Changes to a minibinder against a Sphingobacterium response regulator receiver protein

The target is a response regulator receiver protein from Sphingobacterium.

Target sequence: MKKIFLADDNDGILDMLRIVLEGEGFEVIVPEYPEDILNWPGELPNLIVLDVWMSGADGRNICKQLKSTQQTKGIPILLMSANNDIEQMAKEAGADECIAKPFEISDFLEKCAMLLA

Starting binder sequence: SERLRRILRRFFKLLEKLKNIDPEQVEEQVELEAKKRRARKEGRYEEERKYEREIERLEKKFGGNKEIYRQIVKFVGSLIRLLQ

The predicted pose of the binder on its target:
């Protein structure tokens, strides 16, 4: 079963995305804090999905750290943001893909499937 | 399909827990988005603009976080289209 680490400051968005991903057969990991992925004690996820703007955390900085760390640099990262500049932000952060909010379920699932292939 | 219906039911239960999101308003906006899309596809641009204005009015009535509201509308609309 593929594991997806999911972090977003909005609990409603988290719950909606968990419902969708679990419905597709994924195991979803929602941490207490987004930066927990930087020192994750368990089995590393197959995909990391991060919101960019989170209270107390910046998904871009987390992405940069993950991509500069040997243990995690190979894990694909999908950035989410309501900001119109998400493509530039993702490029600068080193993310593998990005998606602008609000997005269609099919577009989100297609990007996840592509990254997990 | 039964999987998509279960996902949709979970979404509506979630909406009931979100104090700032009225499920009836979400359903109304999903229908307006569908009417707008159909009008555009059929070249009825004045109708498309009419539906766009109705959508804007509906969004102004929502006093909470518009990001989550718009995402909910998008997901519910997607699920309904997949069931048809």

All structures and all effects on binding described here are computational estimates, not measurements.

The first candidate makes Q71R + F75D in the starting design, which serves as the reference until something improves on it. In binder helix 4, Q71 touches target M16, P102 and F103 and hydrogen bonds to the F103 backbone, while F75 lies against target M16, L17, V20, F103 and I105. Predicted affinity decreases sharply, and no reliable bound structure emerges. Burying aspartate among hydrophobic groups is probably costly, and arginine may not reproduce the glutamine's hydrogen bond, but the two effects cannot be separated.

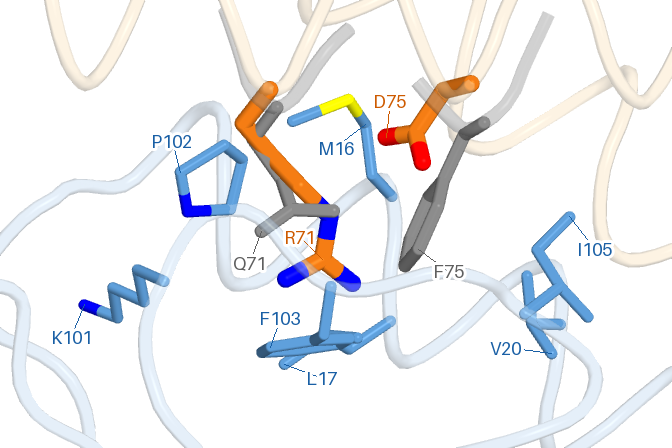
Q71R + F75D overlaid on the reference pose near target M16, L17, P102 and F103, with old side chains gray, new ones orange and target residues blue. Throughout, dashed lines are the polar contacts of just the one model drawn; the discussion ignores those that don't recur across predictions.

R3M + F11V alters binder helix 1, where R3 touches target G23 and forms a salt bridge with E24, and F11 covers target M16, I19 and V20. The pair is predicted to be damaging, and the binder's placement becomes uncertain. Methionine cannot form the salt bridge and valine fills much less space than phenylalanine, so either could contribute.

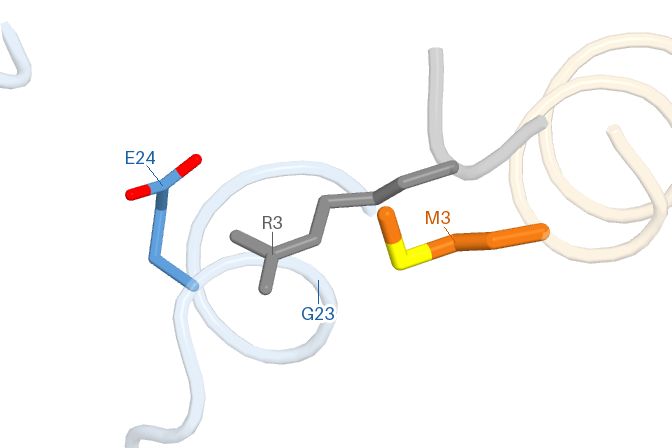
R3M beside target G23 and E24.

K74N replaces a binder lysine that rests on target P102 and F103 and pairs with E104. A large decrease in predicted affinity follows, with no dependable model of the complex. Asparagine is shorter and uncharged, so it probably gives up the packing along this target loop as well as the salt bridge.

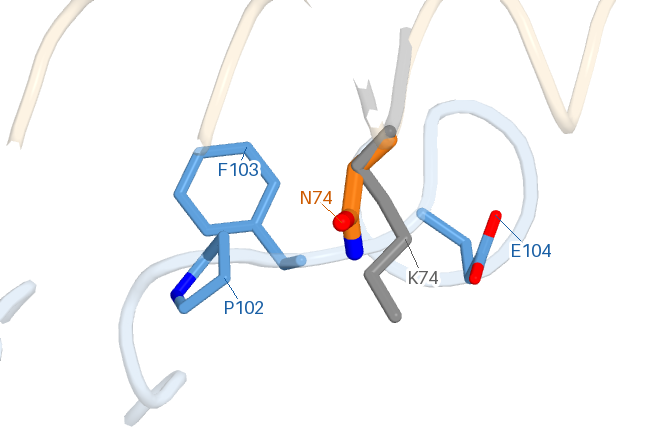
K74N beside target P102, F103 and E104.

F11L + F75L exchanges two binder rings for leucines. F11 contacts target M16, I19 and V20, and F75 contacts target M16, L17, V20, F103 and I105. The combination is predicted to be strongly damaging. No bound arrangement is well defined, possibly because shrinking both residues at once leaves too little hydrophobic contact in this design. That says little about either leucine alone.

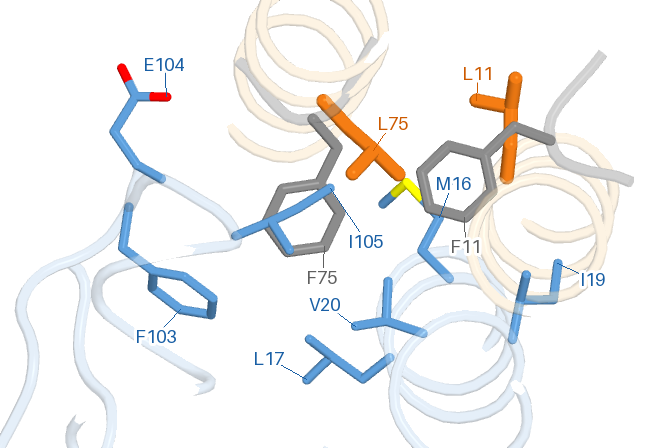
F11L + F75L overlaid on the reference pose, with target M16, L17, I19, V20, F103 and I105.

In F11L + L79F, the binder trades its ring over target M16, I19 and V20 for leucine, and gains a ring in place of L79, which touches target I105. This is predicted to be tolerated, and the reference stays. Binder L11 keeps M16 and I19 but loses V20, which binder I7 now reaches, and F79 remains on I105. The neighbouring contacts may compensate for the smaller residue at 11.

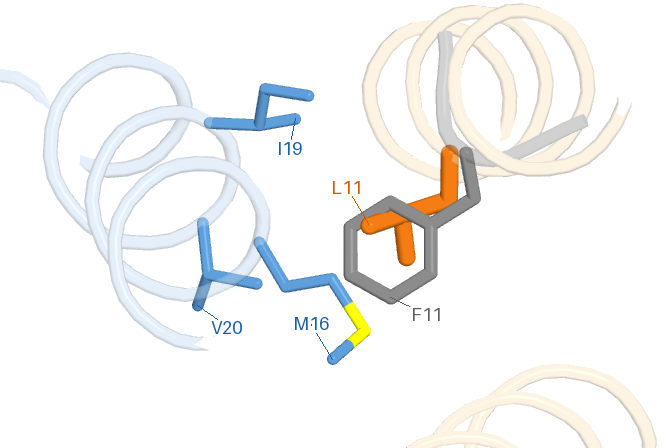
F11L beside target M16, I19 and V20.

R10P + L14Y changes binder R10, which touches target I19 and forms a salt bridge with E22, and binder L14, which sits against target D15, M16 and I19. Predicted affinity decreases greatly, and the complex cannot be modelled with confidence. Proline lacks the backbone NH that a helix uses for hydrogen bonding and may distort helix 1. Tyrosine could also be too bulky for its site.

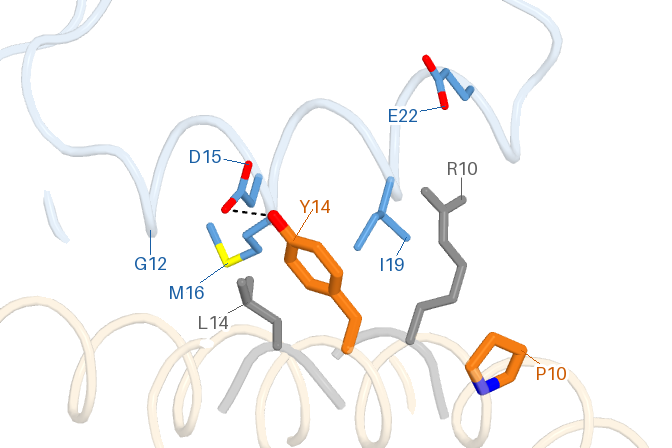
R10P + L14Y with target G12, D15, M16, I19 and E22.

R37M + I68E combines a change at binder R37, which has no stable contact with the target, with one at I68, which lies against target N10, G12 and I13. Predicted affinity increases, and this candidate becomes the reference. E68 keeps N10 and G12 and hydrogen bonds to the G12 backbone. Elsewhere, binder F11 gains target I105, while binder Q71 and F75 lose target M16 and V20, respectively. A carboxylate plausibly suits this spot, where a target loop enters a helix and offers hydrogen bond donors, although a contribution from R37M cannot be excluded.

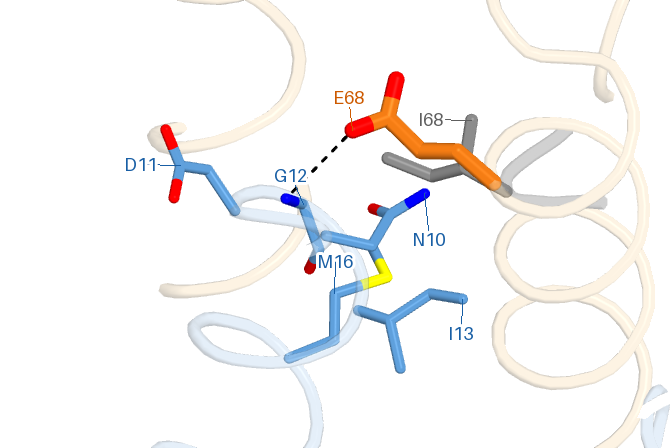
I68E among target N10, D11, G12, I13 and M16.

R3K + E31K replaces binder R3, the salt bridge partner of target E24, and E31, which lies in binder helix 2 without a lasting target contact. Predicted affinity is essentially unchanged, so neither change is kept. K3 preserves the bridge and touches target G23, suggesting that either positive residue can serve here.

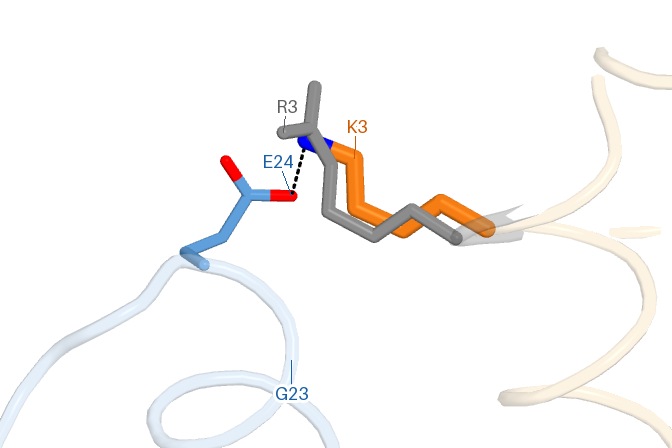
R3K beside target G23 and E24.

Q71K + F75L acts on binder helix 4. In the reference, Q71 touches target I13, P102 and F103 and bonds to the F103 backbone, and F75 meets target M16, L17, F103 and I105. The pair is predicted to be severely damaging and yields no trustworthy pose. Lysine may fit poorly because it puts a charge where a neutral amide met the backbone, but this candidate does not isolate it.

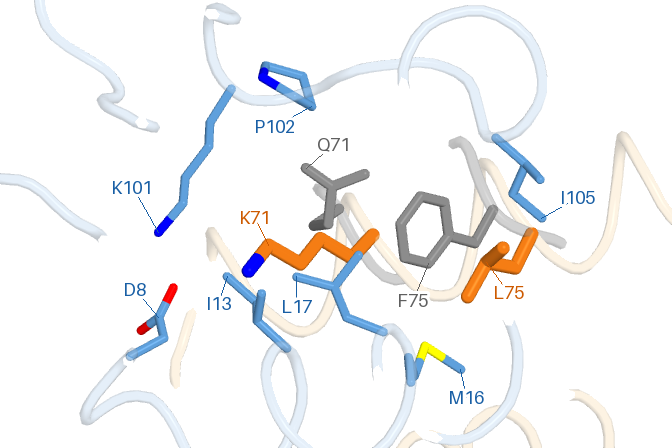
Q71K + F75L overlaid on the reference pose, with target I13, M16, L17, P102 and I105.

E47D shortens an acidic residue in binder helix 3 that makes no consistent target contact. It is predicted to be tolerated and is not carried forward. D47 also stays out of the interface, which probably explains the neutral result. Binder E67 is no longer close to the like charge of target D51, without evident benefit.

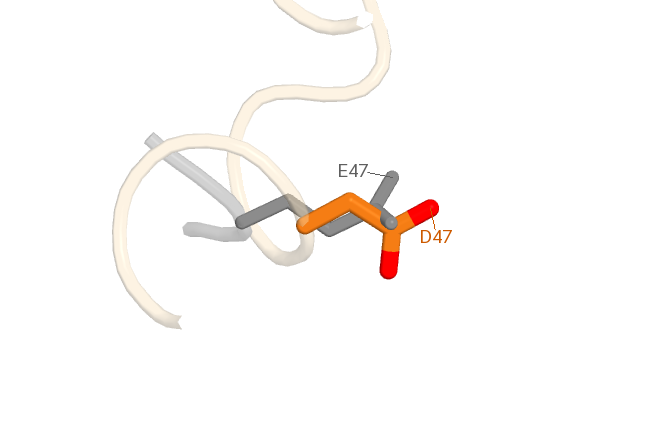
E47D, with no target residue near enough to be drawn.

R70L puts leucine in place of a binder arginine that leans on target P102. Predicted affinity holds about level, and the reference stands. L70 still touches P102, binder Q71 and F75 regain target M16 and V20, and binder F11 loses target I105. The charge at 70 appears dispensable when another side chain supplies the packing.

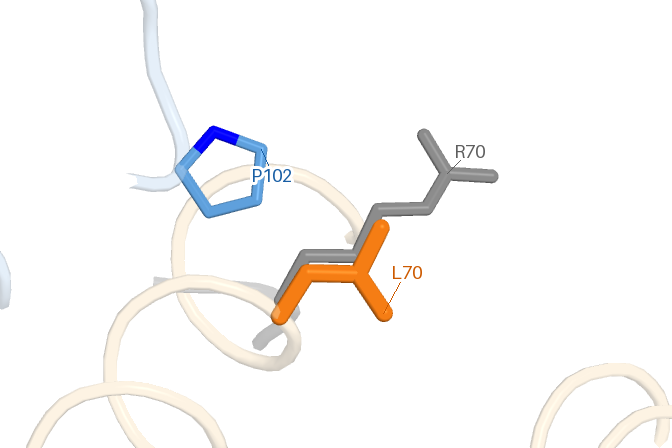
R70L beside target P102.

L15N + I72N changes a residue in binder helix 1 and another in helix 4, both in contact with target M16. The result is a steep decrease in predicted affinity, with no convincing bound structure. Two polar amides are probably poor partners for methionine, and asparagine may also destabilize the binder's helices. The share of each change is unknown.

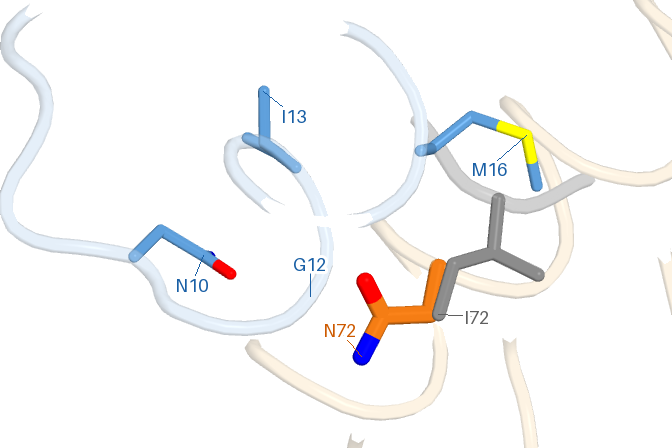
I72N near target N10, G12, I13 and M16.

E68K + K74Y reverses the charge of binder E68, which touches target N10 and bonds to the G12 backbone. It also replaces K74, which runs along target P102, F103 and E104 and pairs with the E104 carboxylate. Predicted affinity decreases. K68 touches target N10 and I13 without the backbone bond, Y74 keeps the packing without the salt bridge, and binder S78 loses its hydrogen bond to target E104. The lost polar contacts are a likely cause, though neither change can be singled out.

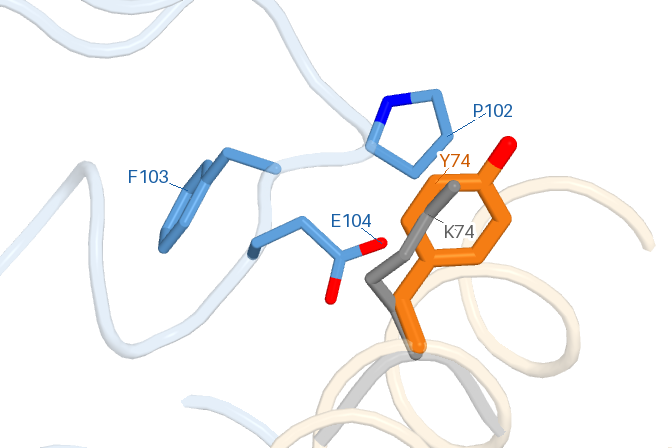
K74Y beside target P102, F103 and E104.

F75L on its own replaces the binder ring that contacts target M16, L17, F103 and I105. The change is predicted to be advantageous and enters the reference. L75 reaches the same residues. Binder K74 loses its salt bridge to target E104, while binder S78 now packs against E104 instead of bonding to it and stops packing against I105. These contacts do not clearly explain the gain, though leucine may simply fit more easily. The result points to Q71K as the problem in Q71K + F75L. The loss with F11L + F75L may reflect the double reduction in size or the different background of the starting design.

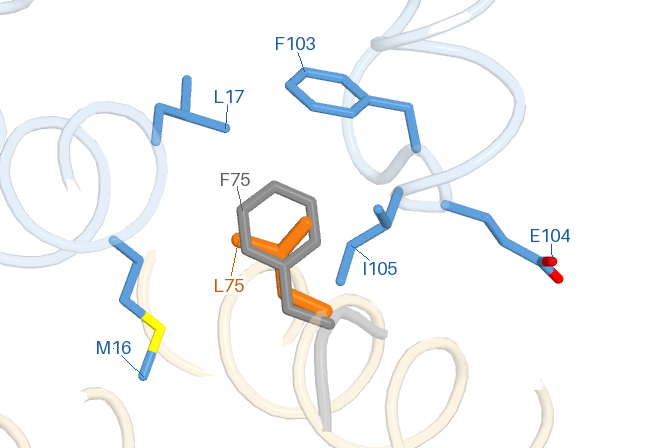
F75L among target M16, L17, F103, E104 and I105.

S78A removes the hydroxyl of a binder serine that touches target E104 and hydrogen bonds to the I105 backbone. Predicted affinity decreases by a wide margin, and the binder has no well-determined position. Since alanine is similar in size and favorable in helices, the missing hydrogen bond is the likeliest explanation.

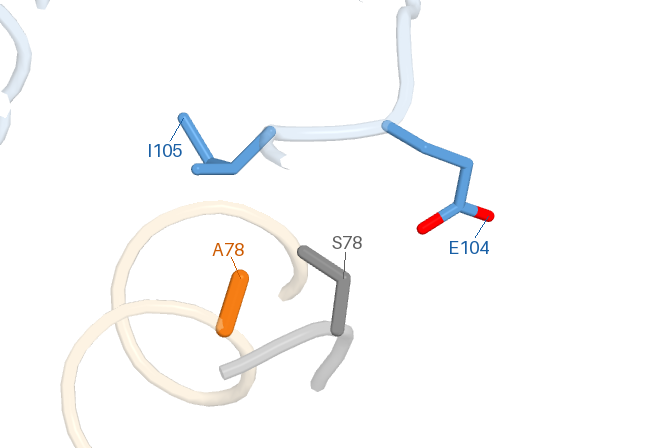
S78A beside target E104 and I105.

L14I + E16K changes binder L14, which lies on target D15, M16 and I19, and binder E16, which has no persistent target contact. Predicted affinity increases, and both changes are kept. I14 retains the same partners, but contacts shift around it. Binder I7 moves from target G23 to I19, binder E68 bonds to target N10 instead of the G12 backbone, binder I72 gains target I13, and binder L75 loses target I105. The branched isoleucine may reseat the helices, or the added positive charge may suit this acidic target.

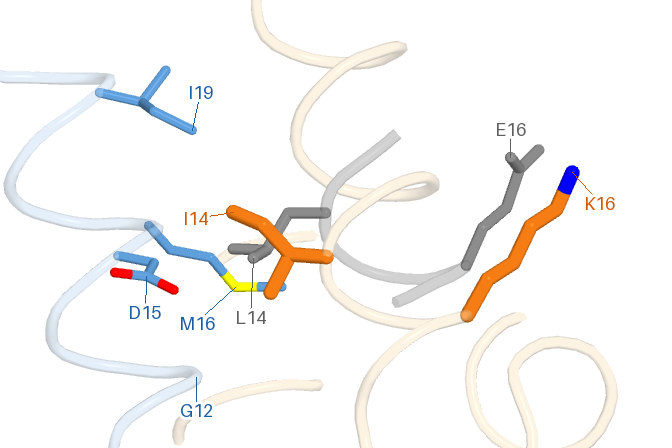
L14I + E16K with target G12, D15, M16 and I19.

This candidate is the best overall. It carries L14I + E16K + R37M + I68E + F75L, has a confidently modelled interface, and shows a large increase in predicted affinity over the start.

Final binder sequence: SERLRRILRRFFKILKKLKNIDPEQVEEQVELEAKKMRARKEGRYEEERKYEREIERLEKKFGGNKEEYRQIVKLVGSLIRLLQ

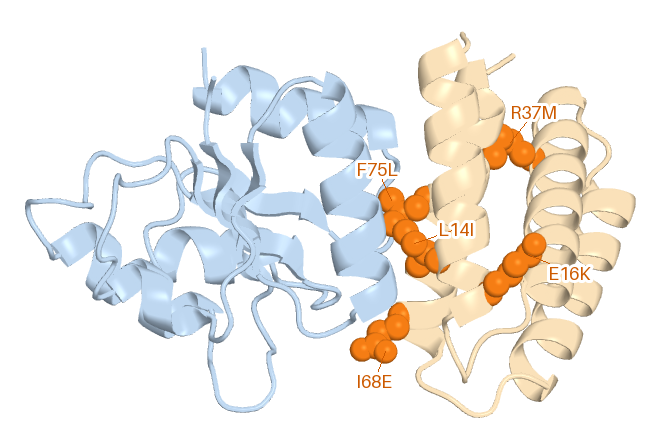
The whole final complex, with the target pale blue, the binder pale orange and side chains that differ from the start as orange spheres.

The predictions favor a binder whose helices 1 and 4 cover target M16, L17, I19, V20 and I105 with hydrophobic side chains, here F11, I14, L15, I72, L75 and L79. Fit seems to matter more than bulk, since leucine outperforms phenylalanine at 75 in the one direct comparison. Around this patch they favor specific polar partners: glutamate at 68 beside target N10 and G12, glutamine at 71 for the target F103 backbone, and serine at 78 for the target I105 backbone. Lysine at 74 suits the target loop from P102 to E104, and positive residues at 3 and 81 pair with target E24 and E104, although 81 is untested. Binder positions 47 and 70 tolerate the changes tried.

The clearest changes to avoid are K74N and S78A, each predicted to be strongly damaging alone. Evidence from paired changes also argues against a positive charge at 68 or 71, polar or charged residues at 15, 72 and 75, and proline within helix 1.